# Substitutions in a minibinder against a TolC family protein

The target was a TolC family protein from Bacteroidales.

Target sequence: MNSNQLYLNSSNELMQVRNIQLQISQKELELQMLDINTKYSSYDPYSYSSNSIKRQNIELEIKTLKNNRDMHLGFAIETALLLAEWDIRNNNVYSMAGVAISSINSFLQSQKIDFRLQYSTQVKLSQISSLLYTNSNSTSLRSEITRLKTLCNIYY

Starting minibinder: MSDAEIKKMSVKELTELYAFLFRKKFKLKKKLKDDDDDPDLIDEIETVNEQMDAVAELILEKS

Backbone model:
């Protein structure tokens, strides 16, 4: 029951990450189209100033979206790690923590996002997933969870 | 918020509080990057971390 709630929280946050990433991609396309329009327009001081303002607004929207994405991604990881801690305490061989972590890692691998510490996060998520799947020593698993939490506290 | 108050909360309420505390910590950390090691922000983040640890412990206990 509690593991279901933690899993749902992690899964829902990752769904938000996916939705925000789509919005970022749409805004990046808007920038690309604006740049094309600016390049092929006749020079006009008012048109040039207007496009500069539009570009700044789109860039601000992207920055805001990336910040929200990183917040939801950080929480998706945090709740998945809490679920992994629950598995350790209950000596669970089979849990939803591995599914949650694998889903996050799969998203990170499939998306070429400019996400701070993405590579280090993917490496640690893979190590934790491997330990969960192989039913490895709980001390090793707890140590890797602690290291990832420390990494996340520095940068998320 | 007191330990007695959070001990009475349901797992669902605790999970929602945990999410709120995480979002608060995230915003404080963004401010800290802008405000160059403000000691009040550092203390506030540590307080939120302690609150998150207490809430997480209760979530795991009530599971």
């Amino acid at each position: 029951m509690n593991s279901n709630q933690l899993y749902l929280n992690s899964s829902n946050e990752l769904m938000q990450v996916r939705n925000i990433q789509l919005q970022i991609s749409q805004k990046e396309l808007e920038l690309q189209m604006l740049d094309i329009n600016t390049k092929y327009s006749s020079y006009d001081p008012y048109s040039y100033s207007s496009n500069s303002i539009k570009r700044q607004n789109i860039e601000l929207e992207i920055k805001t979206l990336k910040n929200n994405r990183d917040m939801h991604l950080g929480f998706a990881i945090e709740t998945a790690l809490l679920l992994a801690e629950w598995d350790i305490r209950n000596n669970n061989v089979y849990s939803m923590a591995g599914v949650a972590i694998s889903s996050i890692n799969s998203f990170l691998q499939s998306q070429k996002i400019d996400f701070r510490l993405q590579y280090s996060t993917q490496v640690k998520l893979s190590q934790i997933s491997s330990l969960l799947y192989t039913n490895s020593n709980s001390t090793s698993l707890r140590s890797e969870i602690t290291r990832l939490k420390t990494l996340c506290n520095i940068y998320y | 918020m007191s330990d007695a108050e959070i001990k009475k909360m349901s797992v669902k309420e605790l999970t929602e509080l945990y999410a709120f505390l995480f979002r608060k910590k995230f915003k404080l950390k963004k401010k800290l990057k802008d405000d160059d090691d403000d000691p009040d922000l550092i203390d506030e983040i540590e307080t939120v971390n302690e609150q998150m640890d207490a809430v997480a412990e209760l979530i795991l206990e009530k599971s």

The structures and outcomes below are model predictions, and none was tested experimentally.

## Trial 1: K to N at position 25

This substitution was likely a wash. In the binder's second helix, K25 had hydrogen-bonded to the target's N153, while the shorter asparagine found no steady partner. That bond seemed dispensable, and the starting sequence remained the working design.

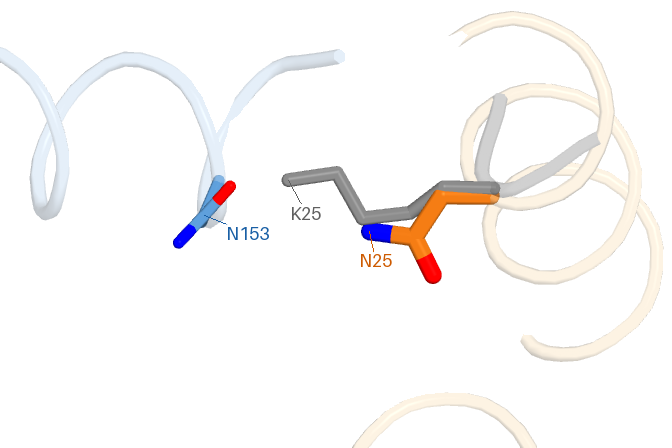
K to N at position 25 near the target's N153, with the old side chain gray, the new one orange and target residues blue. Only one of the repeated predictions is pictured each time, with dashes for its possible hydrogen bonds; the discussion ignores those that don't recur across predictions.

## Trial 2: K to D at position 33

The predicted effect was neither stronger nor weaker binding. The binder's K33, farther along the same helix, had only grazed the target's Y155, and aspartate made no lasting contact. Charge probably mattered little at this edge, and K33 stayed.

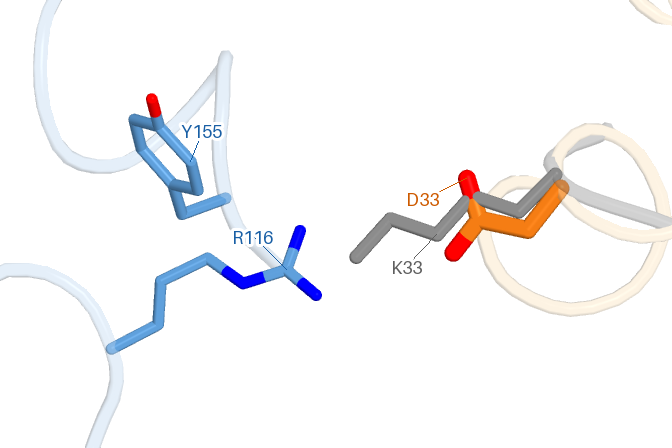
K to D at position 33, with the target's R116 and Y155.

## Trial 3: V to Q at position 11, F to L at 26, K to D at 33, S to W at 63

For this variant, predicted affinity declined sharply. No reliable bound arrangement emerged, so the new contacts were unknown. The binder's V11 and terminal S63 had touched the target's N2, and its F26 had rested on the target's N67, D70, M71 and Y156. Disturbing both ends of the interface may have been too much, and the set was dropped.

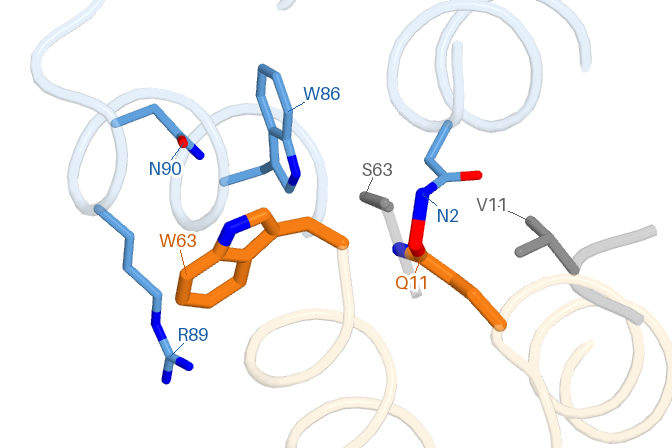
S to W at position 63 and V to Q at 11, with the target's N2, W86, R89 and N90.

## Trial 4: T to I at position 15

The modelled interaction gained strength over the working design. In the binder's second helix, T15 had scarcely reached the target's N9, whereas isoleucine packed against the target's Q5, L6 and N9. Replacing a hydroxyl with a larger hydrocarbon group probably filled spare room and covered the nonpolar parts of those side chains. I15 was carried forward.

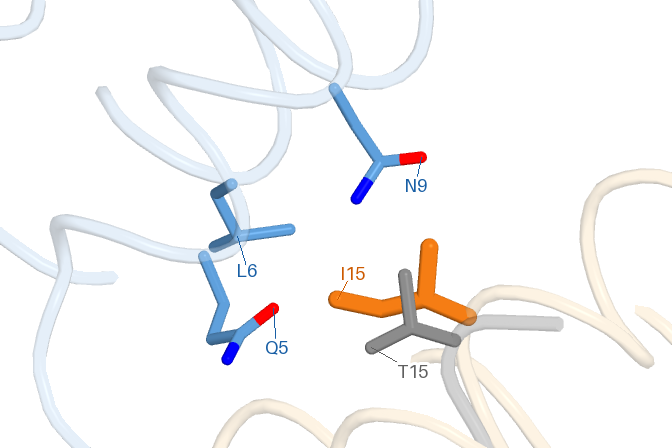
T to I at position 15, with the target's Q5, L6 and N9.

## Trial 5: F to W at position 26, S to L at 63

This pair was likely an improvement. Like phenylalanine, the binder's W26 lay against the target's D70, M71 and Y156, but it also hydrogen-bonded to the target's N67, something a phenyl ring cannot do. At the binder's tail, serine had by then touched only the target's W86, while leucine reached N2 and L6 as well. Either change could have supplied the gain, and both were kept.

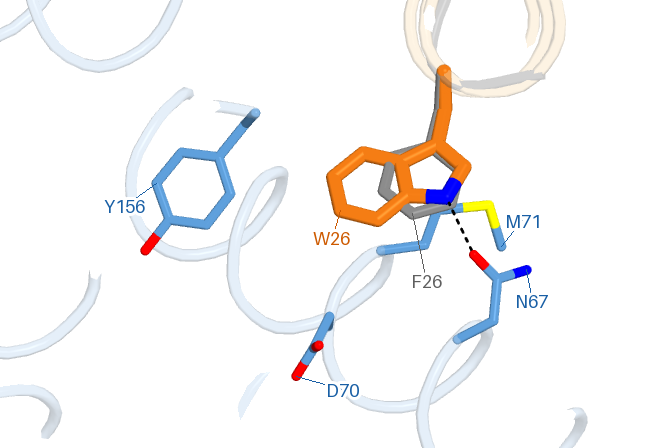
F to W at position 26, with the target's N67, D70, M71 and Y156.

## Trial 6: V to I at position 11, F to L at 22, R to Q at 23, L to M at 60

The expected effect was much weaker binding. The binder's F22 had spanned the target's M71, G74, F75 and E78, but leucine reached only F75 and E78. The binder's Q23 nearly lost the target's M71, and its I11 moved from the target's Q5 to N2. In the binder's third helix, M60 added contact with the target's R89. Thinner packing in the middle of the interface plausibly outweighed that addition, and all four were discarded.

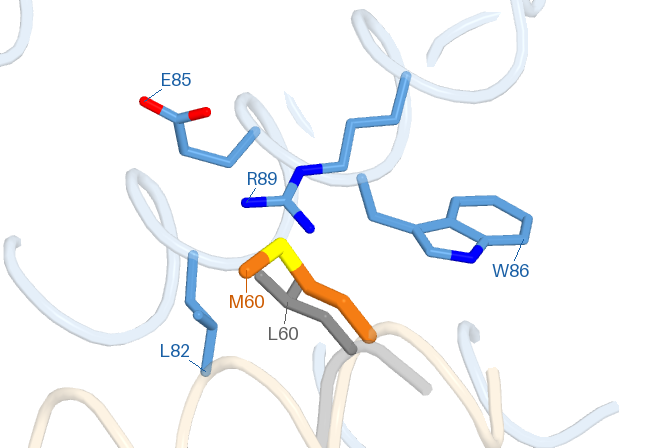
L to M at position 60, with the target's L82, E85, W86 and R89.

## Trial 7: M to P at position 1, A to G at 19, F to K at 20, K to G at 29

For this variant, predicted affinity improved. Binder positions 1 and 20 had no steady target contact before or after. Glycine at 19 drew back from the target's F75, and glycine at 29 gave up lysine's hydrogen bonds to the target's N153 and Y156.

Elsewhere, the binder's Y18 and K25 gained hydrogen bonds to the target's K124 and S120, respectively, and its W26 traded the target's Y156 for Q118. Trimming side chains may have let the second helix settle differently, though no single substitution could be credited. All four joined the working design.

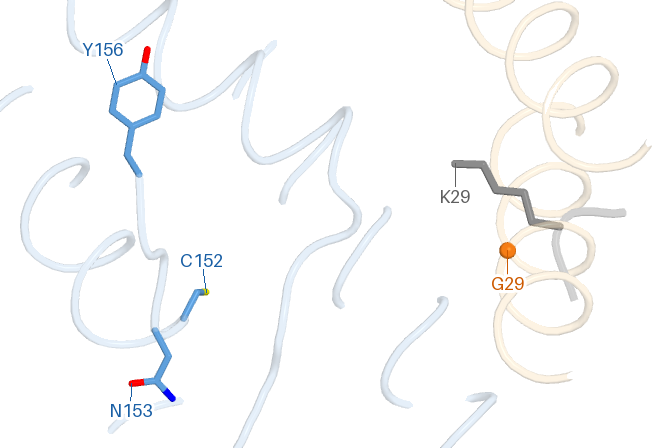
K to G at position 29, with the target's C152, N153 and Y156.

## Trial 8: P to Q at position 39

The modelled interaction kept the strength of the working design. Neither residue, in the binder's third helix, held any contact with the target, which probably explained the indifference. P39 remained.

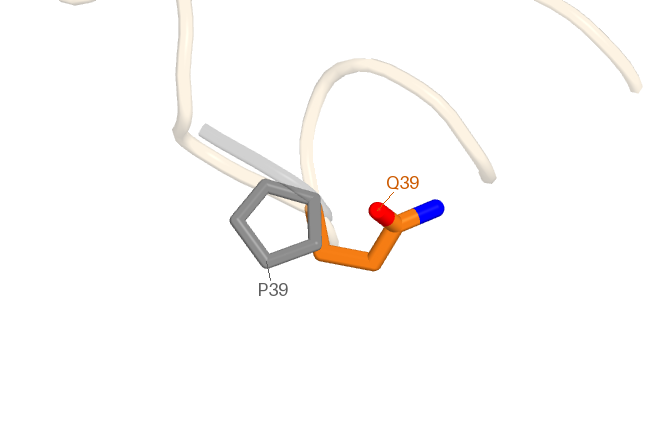
P to Q at position 39, with no target residue close enough to draw.

## Trial 9: I to E at position 15, R to Y at 23, W to F at 26, N to S at 49

This set was likely a major setback. The complex could not be modelled with confidence. Glutamate put a charge where the binder's I15 had covered the target's L6, and phenylalanine removed the group that bonded to the target's N67. Both were plausible costs, but could not be separated from the changes beside the target's M71 (position 23) and S120 (position 49). None was kept.

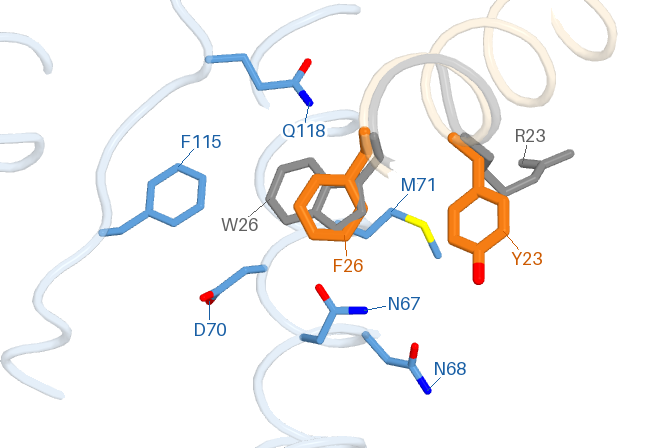
W to F at position 26 and R to Y at 23, laid onto the earlier design's pose, with the target's N67, N68, D70, M71, F115 and Q118.

## Trial 10: K to N at position 25, N to E at 49

The computed effect was little change in binding. The binder's N25 lost lysine's hydrogen bond to the target's S120, while its E49, in the third helix, packed against that serine. These changes may have cancelled, or both may have been minor. The pair was not adopted.

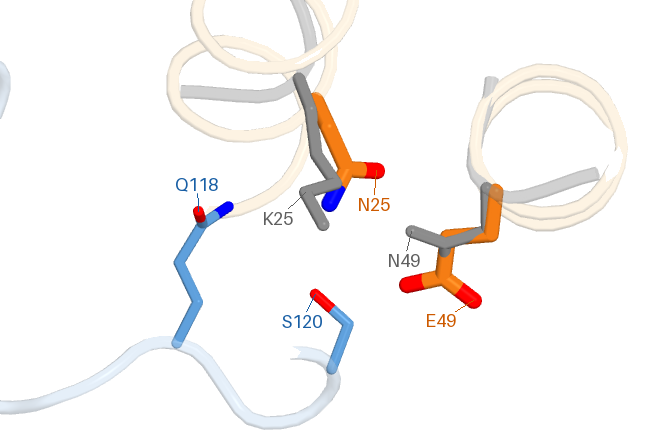
K to N at position 25 and N to E at 49, with the target's Q118 and S120.

## Trial 11: F to V at position 22, L to W at 63

For this variant, predicted affinity fell steeply. No dependable placement on the target was found. Valine was probably too small to replace the binder's F22 across the target's M71, G74, F75 and E78, and tryptophan may have been too bulky beside the target's N2 and W86. Both were rejected.

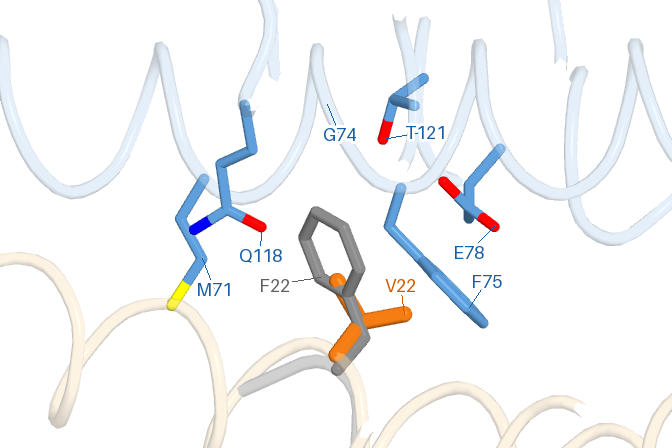
F to V at position 22, laid onto the earlier design's pose, with the target's M71, G74, F75, E78, Q118 and T121.

## Trial 12: P to M at position 1, I to T at 15, W to F at 26, L to S at 63

The modelled interaction lost much of the working design's strength. These reversions to starting residues shifted the binder on the target. Its M1 made no steady contact, T15 lost the target's Q5 and L6, F26 lost the bond to the target's N67, and S63 let go of the target's N2. This fitted the earlier gains at 15, 26 and 63, and the reversions were dropped.

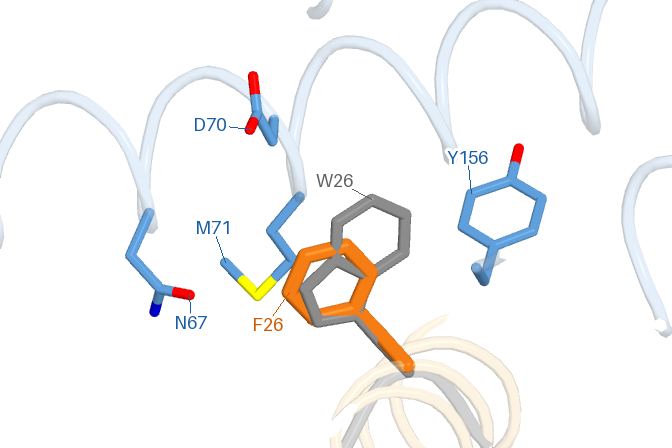
W to F at position 26, the old binder laid onto the new pose, with the target's N67, D70, M71 and Y156.

## Trial 13: Y to H at position 18, W to Y at 26, K to L at 30, A to I at 56

This combination was likely a large setback. In the binder's second helix, Y18 had packed against the target's F75, T79 and L82 and hydrogen-bonded to E78 and K124, whereas the smaller histidine held only E78. The binder's Y26 bonded to the backbone of the target's N67, its L30 barely met that residue, and its I56 touched the target's L82 as alanine had. Losing Y18 was a plausible main cost, and nothing was carried forward.

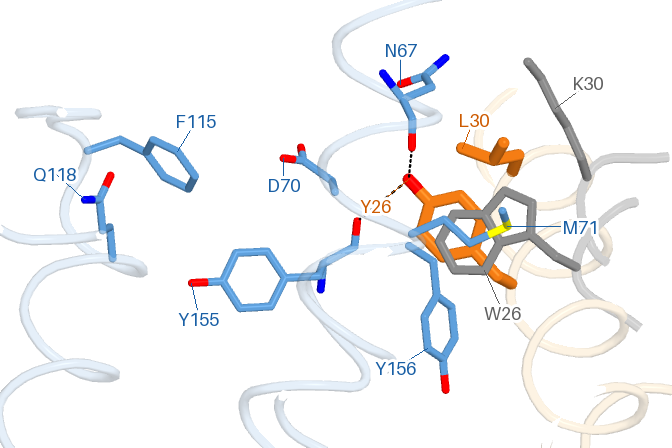
W to Y at position 26 and K to L at 30, with the target's N67, D70, M71, F115, Q118, Y155 and Y156.

## Trial 14: V to I at position 11, F to M at 22

The predicted effect was far weaker binding. The binder's I11 still touched the target's N2, but its M22 lost the target's M71 and G74, as leucine had. A flexible chain apparently could not replace a broad, flat ring, although I11 accompanied both substitutions and may have shared the blame. The pair was discarded.

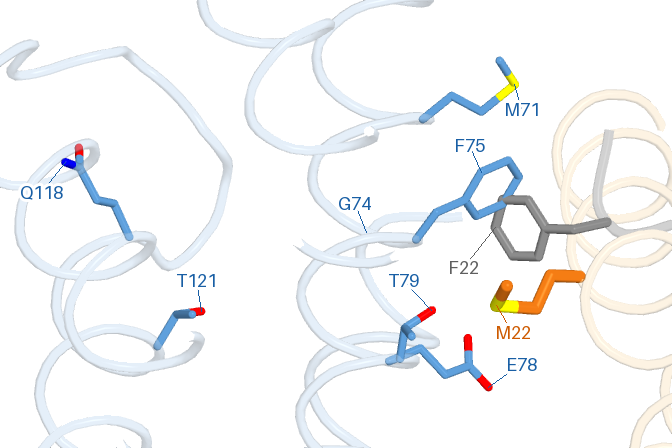
F to M at position 22, with the target's M71, G74, F75, E78, T79, Q118 and T121.

## Trial 15: I to M at position 6

For this variant, predicted affinity held steady. The position lay in the binder's first helix, where neither nonpolar residue engaged the target. I6 stayed.

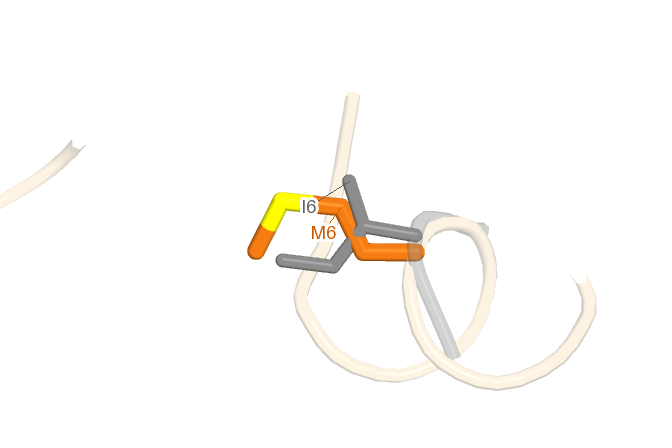
I to M at position 6, with no target residue near enough to draw.

## Trial 16: G to T at position 19

The modelled interaction was much weaker than the working design's. Threonine packed against the target's F75, which glycine had only brushed, but the backbone of the binder's K12 lost its hydrogen bond to the target's Q5. Since alanine had also fitted here earlier, the branched side chain may have propped the helix away from the target. G19 was retained.

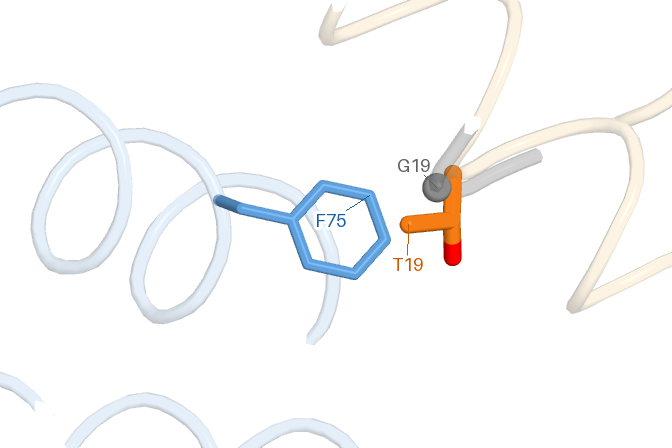
G to T at position 19, with the target's F75.

## Trial 17: R to M at position 23, A to I at 56, E to Y at 57, L to D at 63

This set was likely a severe setback. The binder's M23 and I56 kept their predecessors' contacts with the target's M71 and L82, respectively. However, its Y57 lost glutamate's salt bridge to the target's R89, and its charged D63 hardly touched the target's N2 and W86. The binder shifted, perhaps because its C-terminal end had loosened, and the set was rejected.

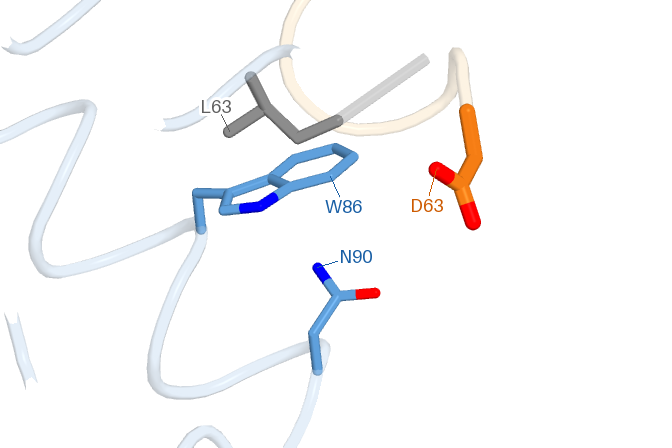
L to D at position 63, the old binder laid onto the new pose, with the target's W86 and N90.

## Trial 18: K to M at position 12, E to L at 57, L to Y at 60, L to A at 63

The expected effect was greatly weakened binding. The binder's M12 packed on the target's Q5 in place of a backbone hydrogen bond, and its Y60 added contact with the target's R89. But its L57 could not form a salt bridge with that arginine, and its small A63 lost the target's N2. The binder again moved, suggesting that extra bulk at 60 could not offset those losses. None was kept.

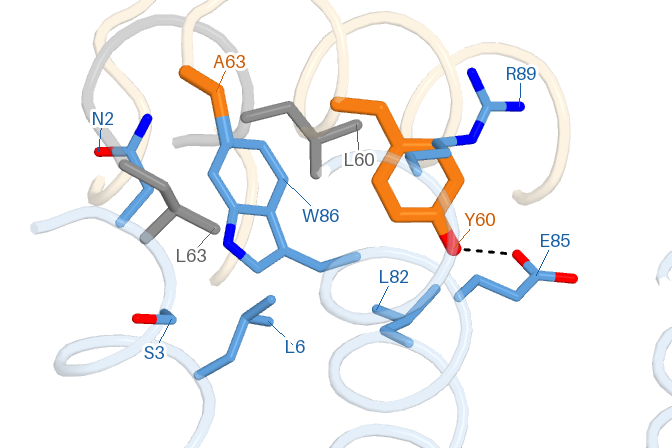
L to Y at position 60 and L to A at 63, with the target's N2, S3, L6, L82, E85, W86 and R89.

## What this target wants from a binder

The best design came from trial 7 and was predicted to bind far better than the start. It carried the new residues P1, I15, G19, K20, W26, G29 and L63.

Final minibinder: PSDAEIKKMSVKELIELYGKLFRKKWKLGKKLKDDDDDPDLIDEIETVNEQMDAVAELILEKL

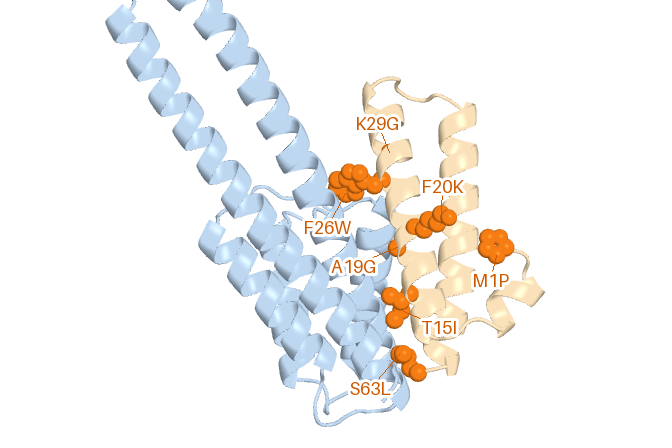
The final complex, with the target pale blue, the binder pale orange and side chains that differ from the start as orange spheres.

The predictions favored a second helix with large, well-fitted side chains: nonpolar I15 against the target's Q5, L6 and N9, aromatic F22 across the target's M71, G74, F75 and E78, and rings that also hydrogen-bond, with Y18 reaching the target's E78 and K124 and W26 its N67. Between them, position 19 was best kept very small beside the target's F75.

Toward the binder's C-terminus, the predictions favored leucines at 60 and 63 around the target's W86, and an acidic residue at 57 opposite the target's R89. Binder positions 6, 25, 33 and 39 tolerated the changes tried.

The clearest thing to avoid was threonine at 19. Smaller rings at 18 or 26, nonaromatic residues at 22, a charge at 15, loss of the acid at 57, and bulky, tiny or charged residues at 63 also accompanied weaker predicted binding. Apart from I15 and the choice at 19, these preferences were inferred from grouped substitutions and were less certain.